The target was a DUF2383 domain-containing protein from Pirellulimonas nuda.

Target sequence: MSVGAALSERVAGREARYRDLLDASDSLSSVLADPTTSRIVIEDAVGRFCDLADQRYSLDEWGCLERDMVGRTPHLRPQFKAIAKRQGEFLEKVAKLRLLARSGLEVGSWWRCISSSYDAIAQNLRRLRRSEATLLREALQDRAGPAH

Starting minibinder sequence: SNIEKQAKKLQKRIEFARERLLESAKSEERRELAEKIYELFMKLFKIAKSKSSEEEVRSVMDKILNVSFQIFESEEIDYEEVVKKLEKIIKENQ

Backbone model:
């Protein structure tokens, strides 16, 4: 398998795993919006979302993609580094959400605080996903031709 | 506002709590207690609206929410215990 084919396959595999995280995000949003929800249902949905977020972003797949693409697109290195920093910041927020879900807060405050924290996380995830997709598309296009 | 959004969400939850209490009621006595519980929740909403700060409003709303979890999480709802909890909260916040 050529280096270019292997890289394209890794990007496609990443996109599929990213869909699983977005599906867990949508599920958690639905659970938090459900007026009949319970503590156990919320805890399970938060746990699943946080687990997938950790699985998606704790492996150094982004760093590997950067190293594999930057050789032909060195001008994009700052953008790869900026996204890596944003991924770390996102994971810090996810870790705080997990701790909040396990906290000893009274259930009313607990639900309110989880909902507020998650709204911010969900928006950040969507922005992060768009930035990742845009940069990978640009890097793949630039790799195909000479720099201008 | 954020507090108005939270209040609407909570009011909807209490409407569903009323339906669960009525569906679970095995006697006319239980149905009467279900309606009393709903009335006590609505009284607490009025108390929350009467508070002068968002912090005080949130405090009362959180207590309403706490009791609602008991209704949705119990397989066998203790209607009398719920009444006693709501009456205590009303007494403490008037």
């Amino acid at each position: 398998m050529s280096v270019g084919a292997a890289l394209s396959e890794r990007v496609a595999g990443r996109e599929a795993r990213y869909r699983d995280l977005l599906d867990a995000s949508d599920s958690l949003s639905s659970v938090l919006a459900d007026p009949t929800t319970s503590r156990i249902v919320i805890e399970d949905a938060v746990g699943r979302f946080c687990d997938l977020a950790d699985q998606r972003y704790s492996l150094d797949e982004w760093g590997c993609l950067e190293r594999d693409m930057v050789g032909r697109t060195p001008h994009l290195r700052p953008q790869f580094k900026a996204i890596a920093k944003r991924q770390g910041e996102f994971l810090e927020k996810v870790a705080k959400l997990r701790l909040l879900a396990r906290s000893g807060l009274e259930v009313g405050s607990w639900w309110r605080c989880i909902s507020s924290s998650y709204d911010a996380i969900a928006q950040n995830l969507r922005r992060l996903r768009r930035s990742e997709a845009t940069l990978l598309r640009e890097a793949l296009q630039d790799r195909a031709g000479p720099a201008h | 506002s954020n507090i108005e959004k939270q209040a609407k969400k909570l009011q909807k939850r209490i409407e569903f709590a009323r339906e669960r209490l009525l569906e679970s009621a095995k006697s006319e006595e239980r149905r009467e207690l279900a309606e009393k519980i709903y009335e006590l929740f609505m009284k607490l909403f009025k108390i929350a609206k009467s508070k002068s700060s968002e912090e005080e409003v949130r405090s009362v709303m959180d207590k309403i929410l706490n009791v609602s979890f008991q209704i949705f999480e119990s397989e066998e709802i203790d209607y009398e215990e719920v009444v006693k909890k709501l009456e205590k909260i009303i007494k403490e916040n008037q």

All structures and binding effects described here were predicted by computation, and none was measured.

## Step 1: N66→V/E73→Y

The binder carrying N66→V/E73→Y scored far below the starting design. In binder helix 3, N66 had hydrogen-bonded to target E106 and the backbone of V107 and G108, while E73 had bonded to the backbone of target R39. The variant could not be placed reliably. Valine cannot form side-chain hydrogen bonds and tyrosine adds bulk, so either edit could have been responsible.

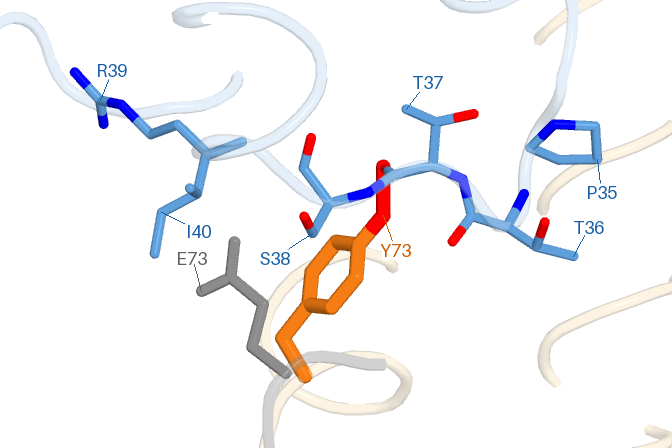
E73→Y near target S38 and R39, with the old side chain in gray, the new one in orange and target residues in blue. Each close-up shows one of several predicted models, with close polar atoms joined by dashes; the description keeps to bonds found in a majority of the models.

## Step 2: F69→V

F69→V produced a large predicted loss. The binder's phenylalanine had rested against target S38, V107 and W111, and no dependable binding arrangement emerged without it. Valine is also hydrophobic, but was probably too short to cover this patch.

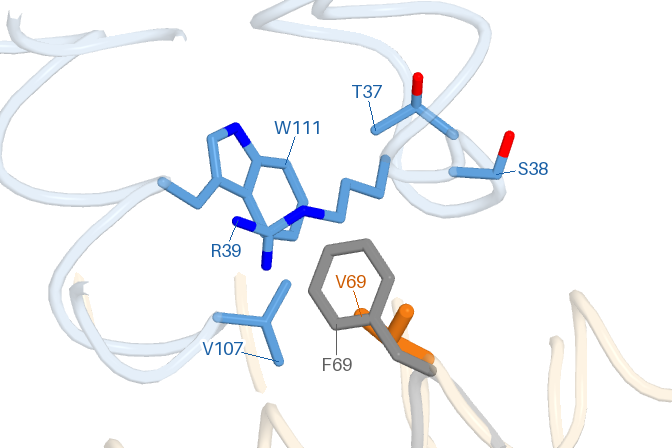
F69→V laid onto the earlier design's pose, with target S38, V107 and W111.

## Step 3: D62→L/N66→D

With D62→L/N66→D, computed binding went down. Binder D62 had formed a salt bridge with target R112 and a hydrogen bond with S109, neither of which leucine can make. Aspartate at position 66 would also bring negative charge near target E106. Both explanations remained tentative, since the edits came together and the variant's placement was uncertain.

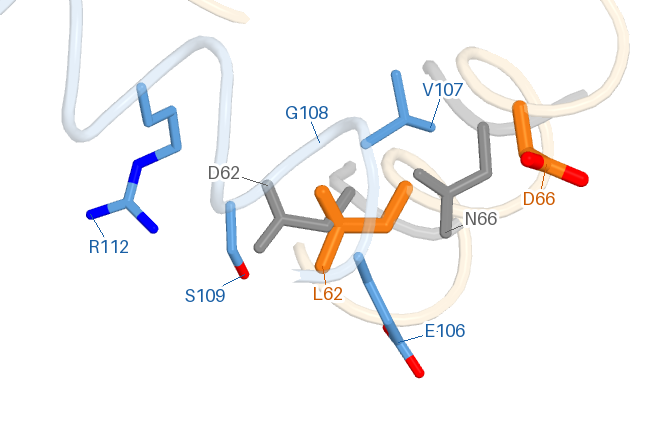
D62→L/N66→D with target E106, G108, S109 and R112.

## Step 4: F69→Y

F69→Y was predicted to be severely damaging. Adding only a hydroxyl to the ring that had met target V107 and W111 left the binder without a convincing position. The site may lack room for this group, or bury it without a suitable hydrogen-bond partner.

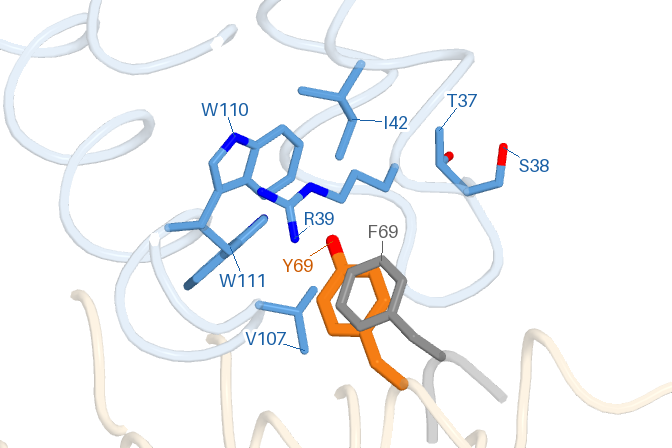
F69→Y among target S38, I42, V107, W110 and W111.

## Step 5: K5→T/R13→K

K5→T/R13→K came out ahead in the prediction and became the working design. In binder helix 1, position 5 had no persistent target contact before or after. K13 kept arginine's packing against target P35 and W111 and its hydrogen bond to the P35 backbone, but not that to T37. Elsewhere, binder F69 gained contact with target T37, while binder D62 and N66 lost hydrogen bonds to target S109 and V107, respectively. These changes did not readily explain the gain, and neither edit was tested alone.

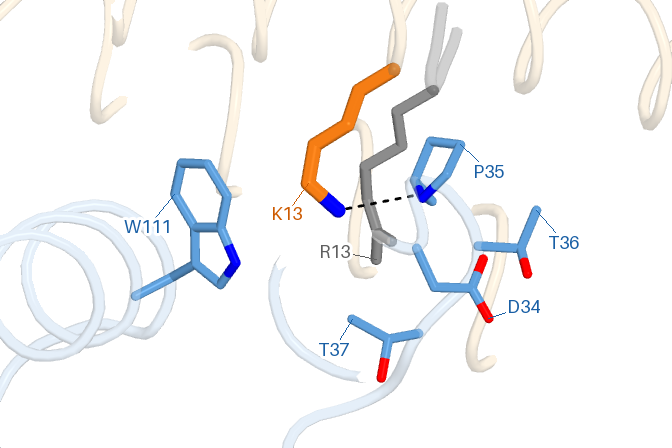
R13→K beside target P35, T37 and W111.

## Step 6: D62→Y

Computed binding fell sharply with D62→Y. The binder's aspartate had sat against target G108 and S109 and paired with R112; the tyrosine variant had no trustworthy placement. Together with step 3, this suggested a preference for a small, acidic side chain here.

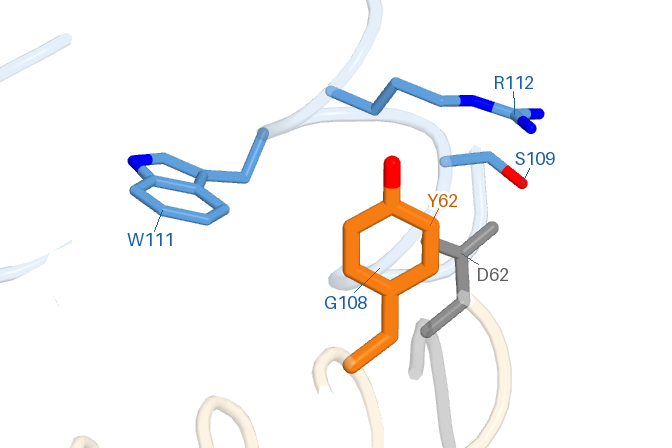
D62→Y with target G108, S109 and R112.

## Step 7: L65→F

L65→F scored below the working design. Leucine in binder helix 3 had touched both target G108 and W111, whereas phenylalanine touched only W111. The larger, rigid ring probably fitted less well against the helix surface exposed by the glycine.

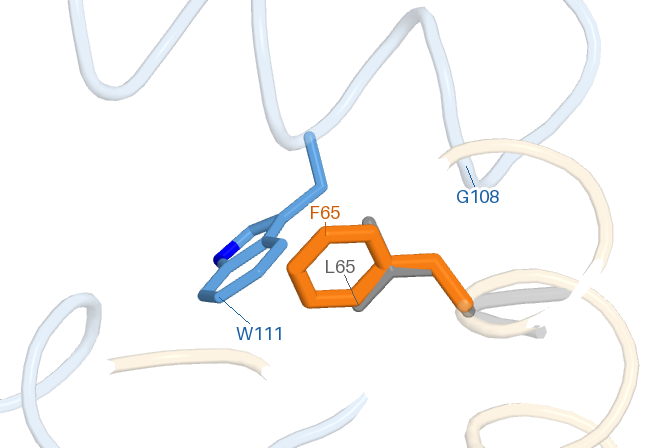
L65→F beside target G108 and W111.

## Step 8: R58→L/E73→T

R58→L/E73→T left computed binding essentially unchanged and was not retained. Binder L58 still lay against target R112, without arginine's like charge, while T73 gave up the contacts with target S38 and R39. Binder N2 and K9 gained hydrogen bonds to target S116 and S115, but some packing on the target's P35–T37 loop disappeared. The effects may have been small or may have cancelled.

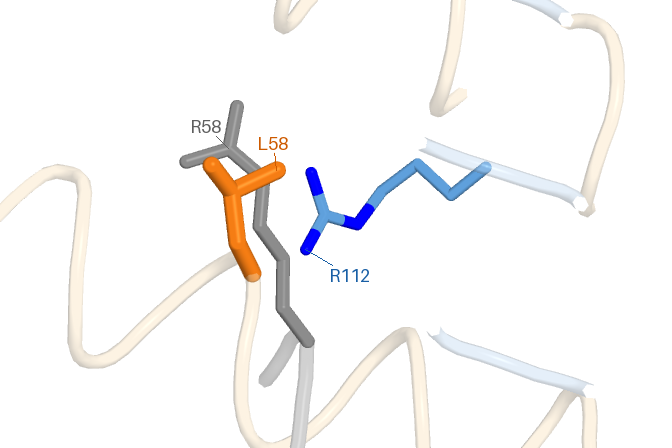
R58→L next to target R112.

## Step 9: K9→P

A large predicted loss followed K9→P. In the working design, binder K9 lay against target W111 and formed a salt bridge with D119. Proline only grazed W111 and lost the charge pair, and binder Q6 lost contact with target R112. Lacking a backbone amide hydrogen, proline may also have disturbed helix 1.

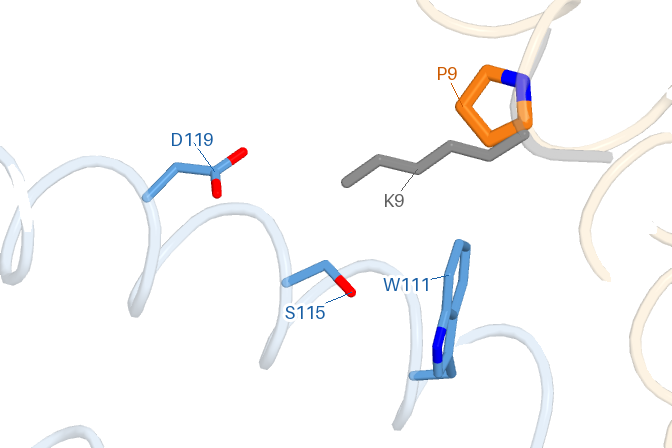
K9→P with target W111, S115 and D119.

## Step 10: L65→V/E73→Q

L65→V/E73→Q scored about level with the working design and was not carried forward. Binder V65 preserved contact with target G108 and W111, consistent with this site suiting aliphatic side chains better than a ring. Binder Q73 stayed against target S38 but lost the bond to the R39 backbone, which thus appeared dispensable.

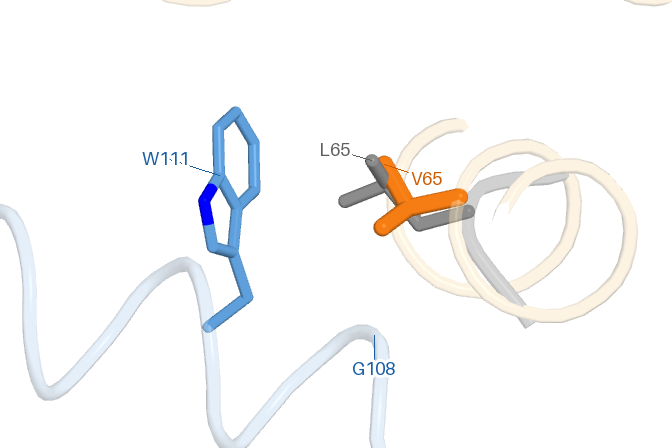
L65→V beside target G108 and W111.

## Step 11: R58→F

R58→F gave a predicted gain and entered the working design. Phenylalanine kept contact with target R112 while removing a like charge. Binder N2 and K9 gained hydrogen bonds to target S116 and S115, and binder D62 added packing against R112, although binder F69 lost contact with target T37 and S38. Step 8 had brought the same charge relief and added contacts without a net gain. The aromatic ring may therefore suit arginine's flat, cationic group better than leucine does, unless E73→T had masked a benefit.

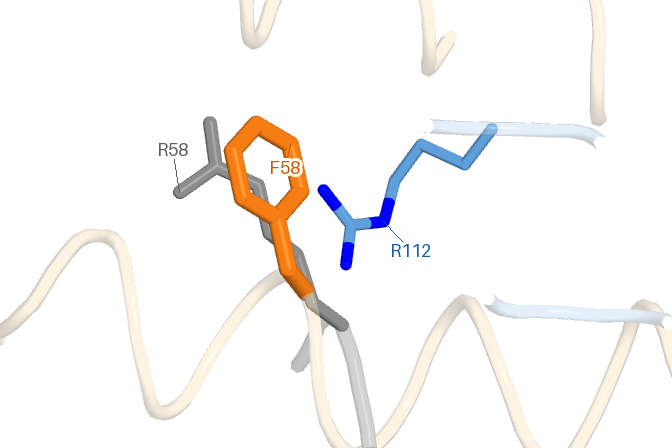
R58→F next to target R112.

## Step 12: F69→K

The F69→K variant came out far behind in the prediction. Lysine still reached target V107 and W111 and added a hydrogen bond to the T37 backbone, but binder K9 lost its packing on W111. The new bond probably could not repay the cost of replacing a ring with a charge in a hydrophobic patch.

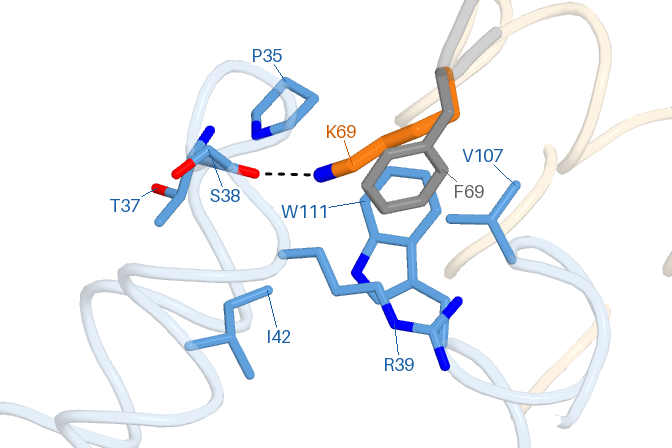
F69→K among target T37, V107 and W111.

## Step 13: K13→F

K13→F was predicted to be advantageous and was kept. Binder F13 gave up the hydrogen bond to the target P35 backbone, retained packing on P35 and W111, and also reached A33. Binder Q6 shifted from target R112 to S115 and S116. Covering these nonpolar side chains with a ring apparently mattered more than the backbone bond.

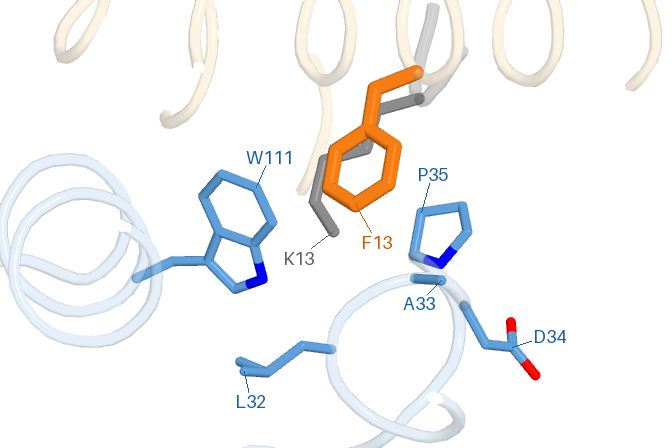
K13→F with target A33, P35 and W111.

## Step 14: N2→L/N66→R

N2→L/N66→R made no appreciable difference to the prediction and was not adopted. Binder L2 touched target S116 instead of bonding to it, and binder R66 lay against target E106 and V107 without asparagine's hydrogen bonds to E106 and G108. New packing may have offset the lost bonds.

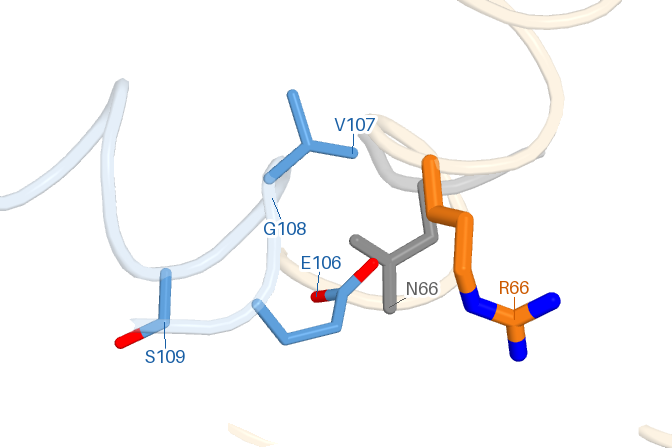
N66→R near target E106, V107 and G108.

## Step 15: N66→K

N66→K was predicted to be tolerated, with no clear gain, so the working design kept N66. Lysine formed a salt bridge with target E106 and touched V107, but lost the hydrogen bond to the G108 backbone. The exchange seemed roughly even, perhaps because water competes strongly for charged groups.

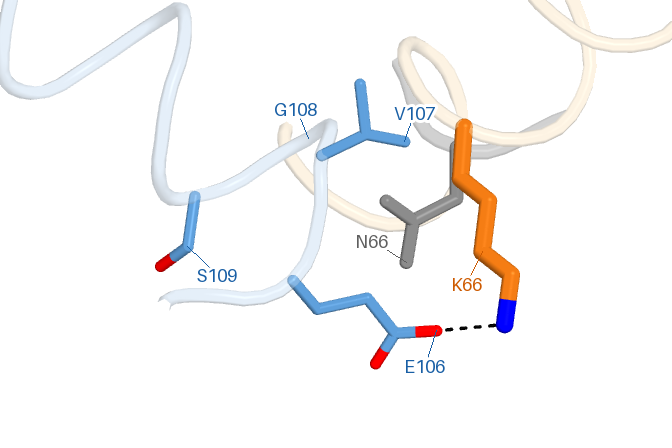
N66→K near target E106, V107 and G108.

## Final design and target preferences

The best design carried K5→T/R13→F/R58→F, with position 13 having passed through lysine. It scored far above the start, and its interface was predicted with confidence.

Final sequence: SNIETQAKKLQKFIEFARERLLESAKSEERRELAEKIYELFMKLFKIAKSKSSEEEVFSVMDKILNVSFQIFESEEIDYEEVVKKLEKIIKENQ

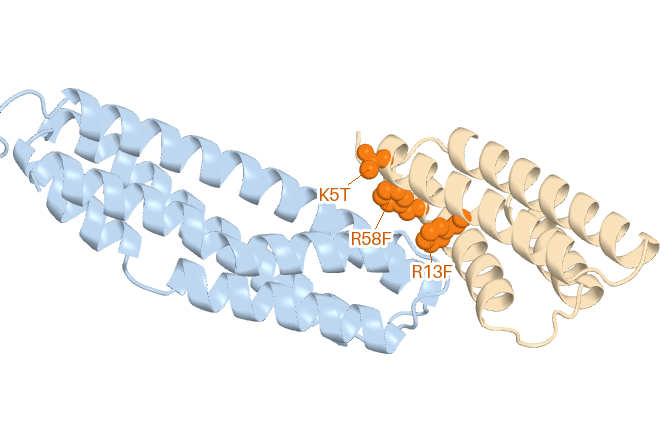
The final complex, with the target in pale blue, the binder in pale orange and side chains that differ from the start as orange spheres.

The predictions favored a binder whose helices 1 and 3 surround target P35, V107, G108 and W111 with nonpolar side chains: phenylalanine at binder positions 13 and 69, and leucine or valine at 65. Around this center, they favored binder K9 opposite target D119, and both an acidic D62 and an aromatic F58 beside target R112. Binder position 66 accepted asparagine or a basic residue near target E106, while positions 2 and 73 tolerated some substitutions in paired edits.

The predictions argued against a smaller, hydroxylated or charged replacement for binder F69, a bulky ring at 65, proline at 9, and exchanging D62 for a larger, uncharged residue.